Tuning a minibinder against a VOC domain-containing protein

The target is a VOC domain-containing protein from Actinomycetes.

Target sequence: MCSVHVTDPASAHEFYTGKLGFETLVAMPEGMLFVVHAPGQDVGLLLEPSDPEIAEPYRAAVYERGLPAIVFGSDDLDADIARLREAGVSVVGDVMTDPSGRSVLIDDEHGNYVQLHESVS

Starting binder sequence: SLKYEGSDFFFFPPFRSPKEALKYSERLLRRFRRALRIEEARGDGDRDQIRALKRLIREIEFAIRVLRALQ

Every structure and outcome here is a computed prediction, with no experiment to confirm it.

What does F32Y/I38L do to the starting binder, our parent sequence? In its first helix, F32 nestles among target M1, L33, V35 and L46, while I38 meets target M28. The pair is predicted to weaken binding sharply and is dropped. No reliable bound arrangement emerges, though tyrosine's hydroxyl may suit that greasy patch poorly.

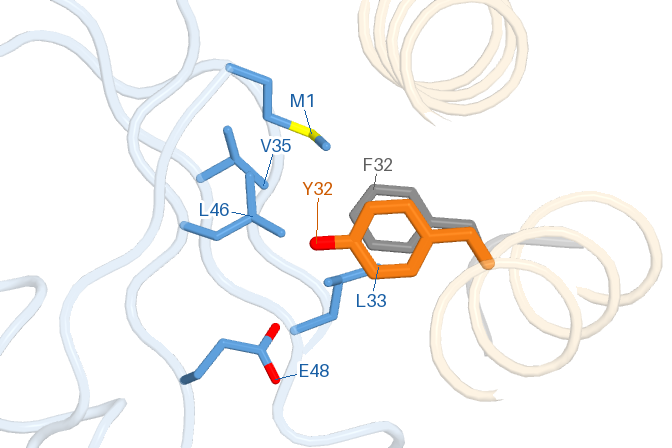
F32Y, with the old side chain gray, the new one orange, and target M1, L33, V35 and L46 blue. Here and below, any dashes link polar atoms that lie close in one sampled model; the text follows the consensus of the predictions, so the two can differ.

How about Y4K/L56V? Binder loop residue Y4 touches target C2, V43 and I70, and L56, in the second helix, covers target M1 and V35. This candidate is expected to be a much weaker binder. K4 keeps the tyrosine's contacts, but the shorter V56 misses V35, so lost nonpolar contact may contribute.

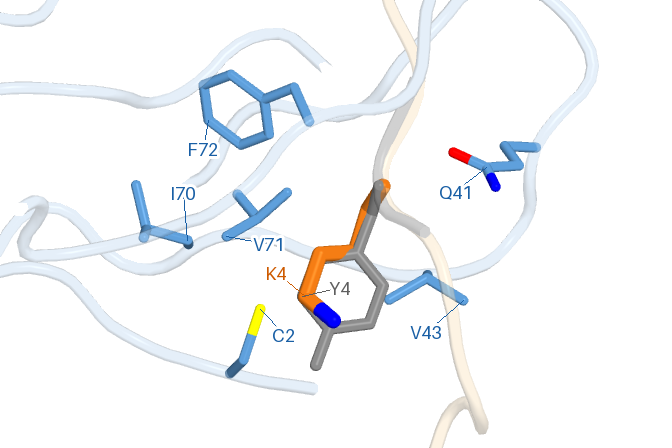
Y4K beside target C2, Q41, V43 and I70.

What happens with E39H/E59R? Binder E39 grazes target M28, and E59 hydrogen-bonds to the backbone of target M1. The changes are predicted to impair binding. H39 remains peripheral and R59 loses the bond, plausibly because arginine cannot replace glutamate as an acceptor.

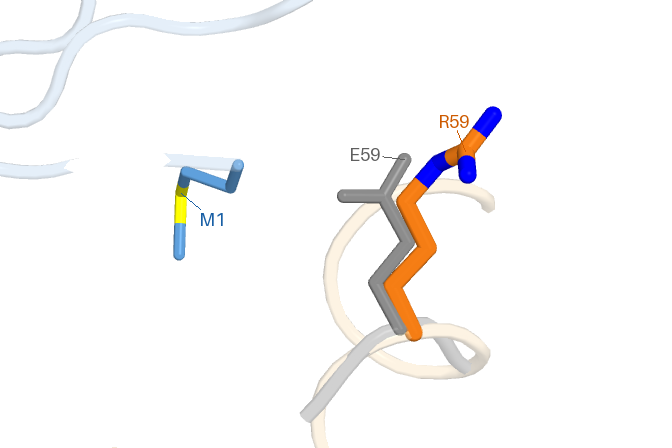
E59R next to target M1.

How does K3Y/R55G fare? Binder K3 pairs backbones with target G73, while R55 hydrogen-bonds to the backbone of target D42. The candidate is predicted to bind worse. Y3 keeps the pairing and adds target S74 and D75, but this may not repay the bond that glycine gives up.

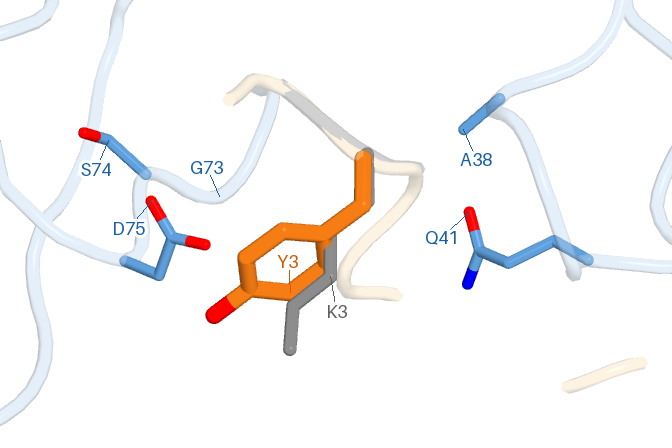
K3Y near target G73, S74 and D75.

What follows from L2W/E5V? Binder L2 rests against target L20, D80 and L116, and E5 against target G73. The pair is predicted to be deleterious. W2 adds target F22 and L84, and V5 shifts to target F72, but binder S1 loses its backbone bonds to target D75 and D80. The bulky ring may displace the chain's tip.

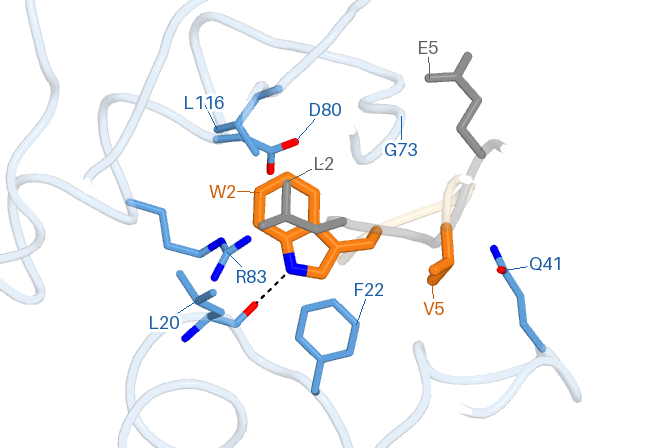
L2W/E5V with target L20, F22, G73, D80 and L116.

And E5D/F32W, which alters the binder's contacts with target G73 and the patch around target L33? It is predicted to impair binding severely. D5 stays on G73, while W32 retains target L33 and L46 but loses M1 and V35. Tryptophan may be too large to sit as phenylalanine does.

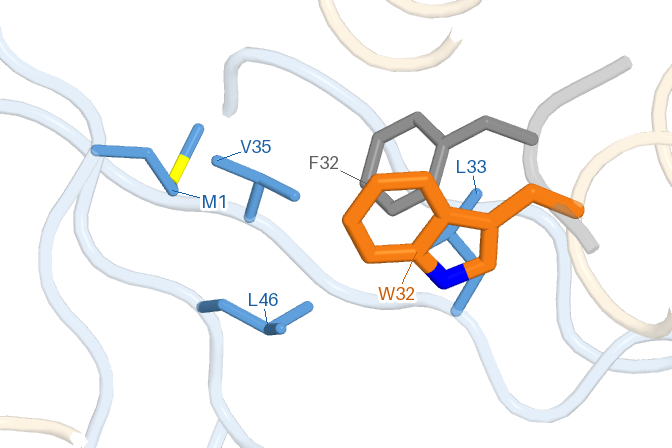
F32W with target M1, L33, V35 and L46.

Where does L2T/E59L lead? Binder L2 lies against target L20, D80 and L116, and E59 bonds to target M1. A much weaker binder is expected. T2 hydrogen-bonds to D80 but leaves both leucines, and L59 only brushes M1. Each site probably receives unsuitable chemistry, polar for greasy at one and the reverse at the other.

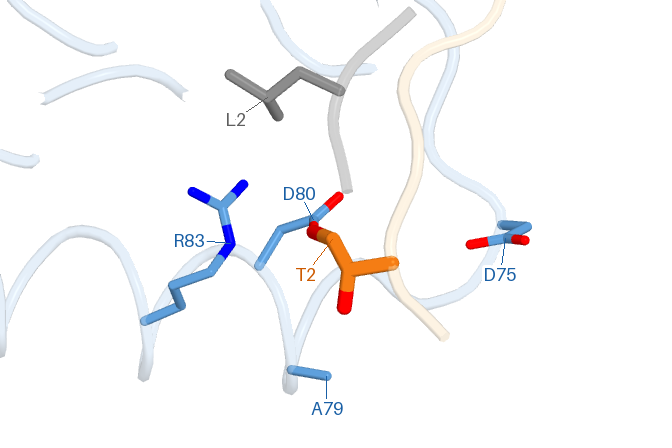
L2T near target D75, D80 and R83, with the old binder overlaid on the new pose.

What of D8L/F32Y? Binder D8 skims target M1, while F32 occupies the patch around target L33 and V35. The combination is predicted to be strongly deleterious. Again there is no trustworthy model of the complex, which casts suspicion on the recurring F32Y, although it is never tried alone.

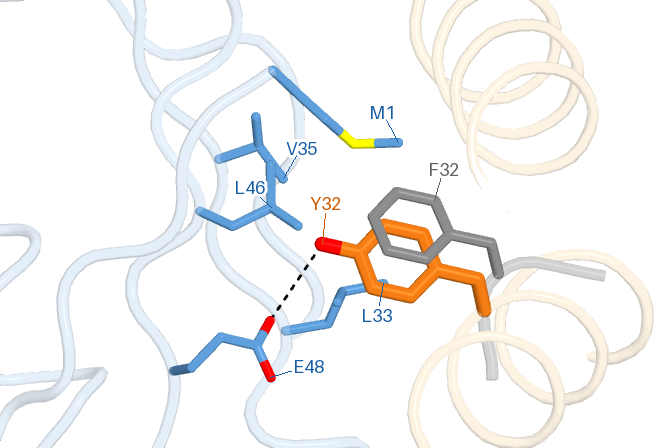
F32Y among target M1, L33, V35, L46 and E48.

How does E5H/F32V compare, replacing the binder's glutamate at target G73 and that same phenylalanine? It is predicted to bind far worse. H5 still meets G73, but V32 reaches only target L33, suggesting that valine is too small to fill the site.

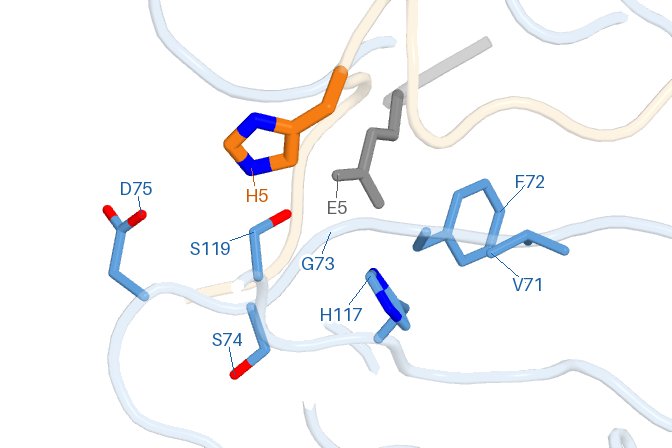
E5H beside target F72, G73 and D75.

What comes of S1K/L56T? Binder S1 bonds through its backbone to target D75 and D80, and L56 spans target M1 and V35. The changes are predicted to weaken binding greatly. Binder K1 keeps only D80, and T56 only M1. Like valine, threonine may lack leucine's reach.

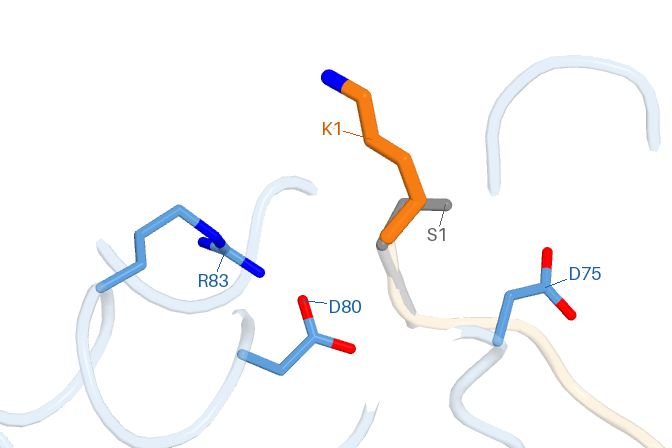
S1K near target D75, D80 and R83.

With the parent sequence still unchanged, what does Y4L/D8K do? Binder Y4 contacts target C2, V43 and I70, and D8 hardly reaches target M1. The pair is predicted to improve binding and joins the parent sequence. L4 keeps a backbone bond to target Q41 and settles among F22, V43, G44, L45 and F72. K8 forms a salt bridge with target D42 and pairs backbones with M1. Both a snugger hydrophobic fit and complementary charge could contribute.

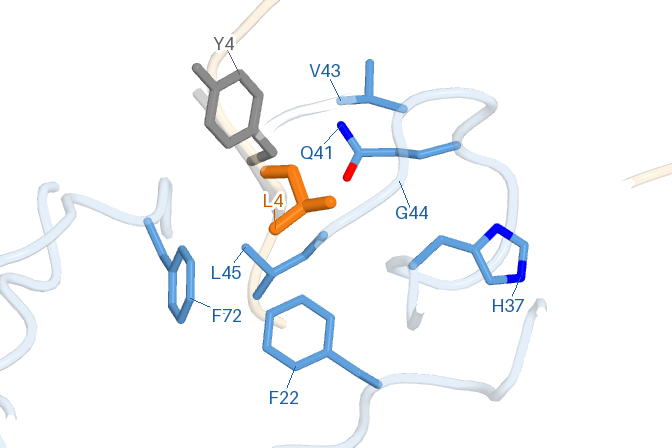
Y4L among target F22, V43, G44, L45 and F72.

How does this new parent sequence take E39Y/A52K? Binder E39 leans on target M28, and A52 on target L25. The result is expected to be a far weaker binder. Both contacts survive, yet binder Q49 and L53 lose target V26, and Q49's hydrogen bond moves from target A27 to L25. The long lysine may nudge the second helix off this strand.

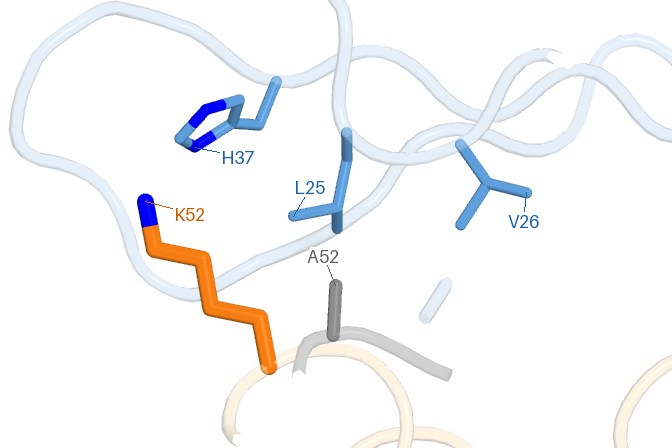
A52K beside target L25, V26 and H37.

What about S1D/E59D, where binder S1 bonds to target D75 and D80, and E59 to target M1? This is predicted to be deleterious. D1 loses D75 and puts negative charge beside D80, which probably repels it. D59 loses its bond despite keeping the charge, so length seems to matter too.

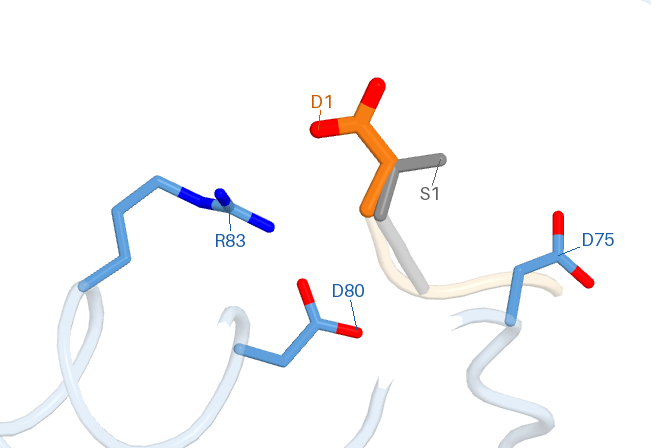
S1D near target D75, D80 and R83.

What is the effect of K3Y/Y24R? Binder K3 touches target Q41 and pairs with G73, while Y24 lies against target E48 and hydrogen-bonds to it. Binding is predicted to weaken. Y3 trades Q41 for target S74 and D75. R24 forms a salt bridge with E48 as binder R31 loses its own, so the arginines may compete.

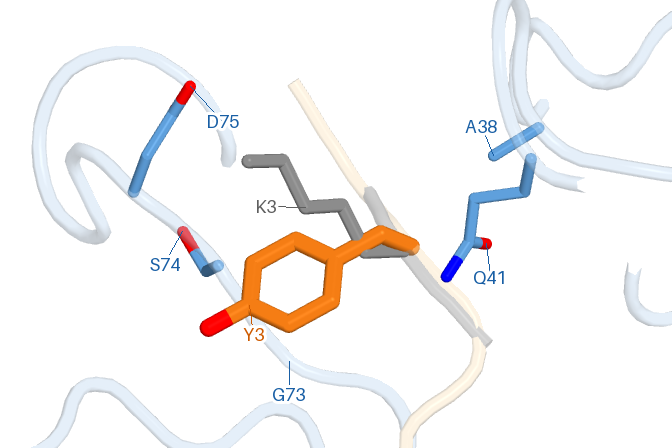
K3Y with target Q41, G73, S74 and D75.

And K3Q/I38N, changing the binder side chains that meet target Q41 and M28? The candidate is predicted to bind worse. Q3 keeps just the backbone pairing with target G73, and N38 scarcely meets M28. A polar amide is probably a poorer partner for methionine than isoleucine is.

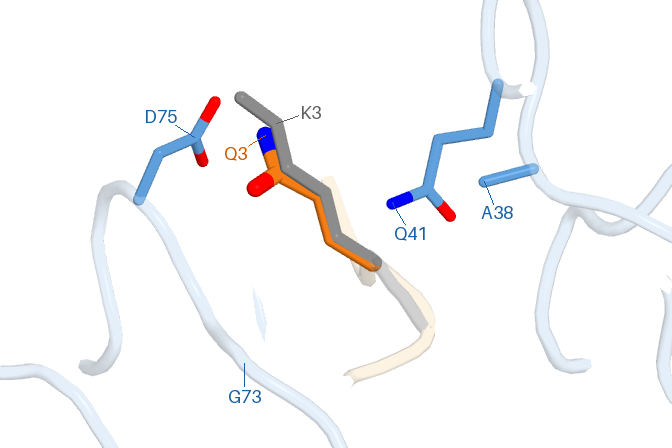
K3Q near target Q41, G73 and D75.

What does L4G/F15A bring? Binder L4 fills the pocket around target F22 and F72, and F15 covers target H5, I54, A55 and Y58. The pair is predicted to impair binding. G4 makes no lasting contact, and A15 merely grazes I54. Emptying the pocket and loosening the loop are plausible costs.

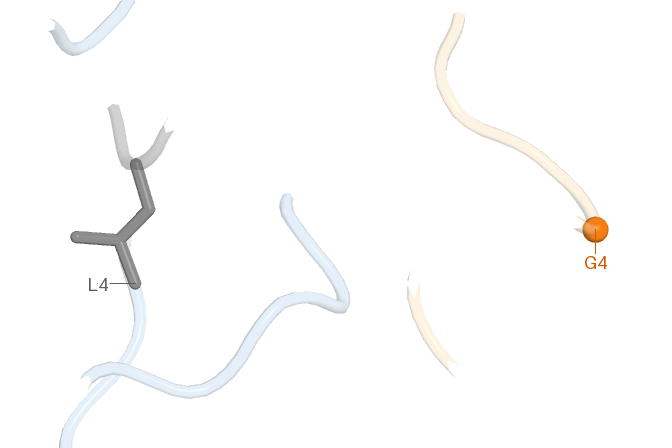
L4G, with the old binder overlaid on the new pose and no target residue close enough to draw.

How does F11Q/F15G turn out? Binder F11 pairs backbones with target M1 and touches C2, while F15 lies across target H5, I54, A55 and Y58. These changes are predicted to strengthen binding and are kept. Q11 retains the pairing, G15 makes little contact, and binder R16 now reaches I54. Glycine may let the loop resettle, but the contacts do not fully explain the gain.

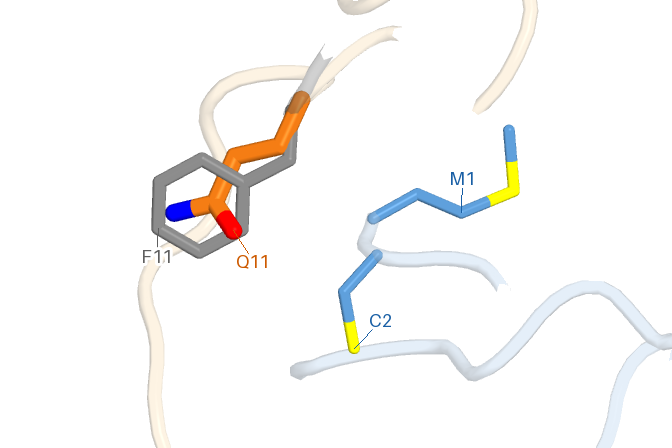
F11Q beside target M1 and C2.

The best design overall carries Y4L/D8K/F11Q/F15G and is predicted to bind far better than the starting one.

Final binder sequence: SLKLEGSKFFQFPPGRSPKEALKYSERLLRRFRRALRIEEARGDGDRDQIRALKRLIREIEFAIRVLRALQ

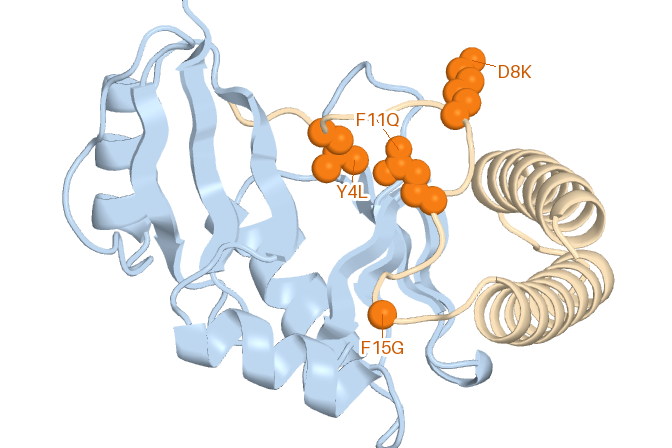
The final complex, with the target pale blue, the binder pale orange and the changed side chains as orange spheres.

Because every change comes paired with another, preferences at single positions remain inferences. In the binder's opening loop, the predictions favor leucines at positions 2 and 4 for the hydrophobic surface around target F22, and lysine at 8 opposite target D42. Backbone bonds to target M1 and G73 hold this loop in place. Lysine is favored at 3, while 11 and 15 can do without aromatic rings.

On the binder's helices, the predictions favor phenylalanine at 32 and leucine at 56 for the patch around target M1 and V35, isoleucine at 38 against target M28, and a small residue at 52. Polar support comes from binder Y24 and R31 at target E48, R55 at target D42, and E59 at target M1. They argue against resizing F32 or adding a hydroxyl to it, shortening L56 or E59, crowding position 52, and placing an acid beside target D80.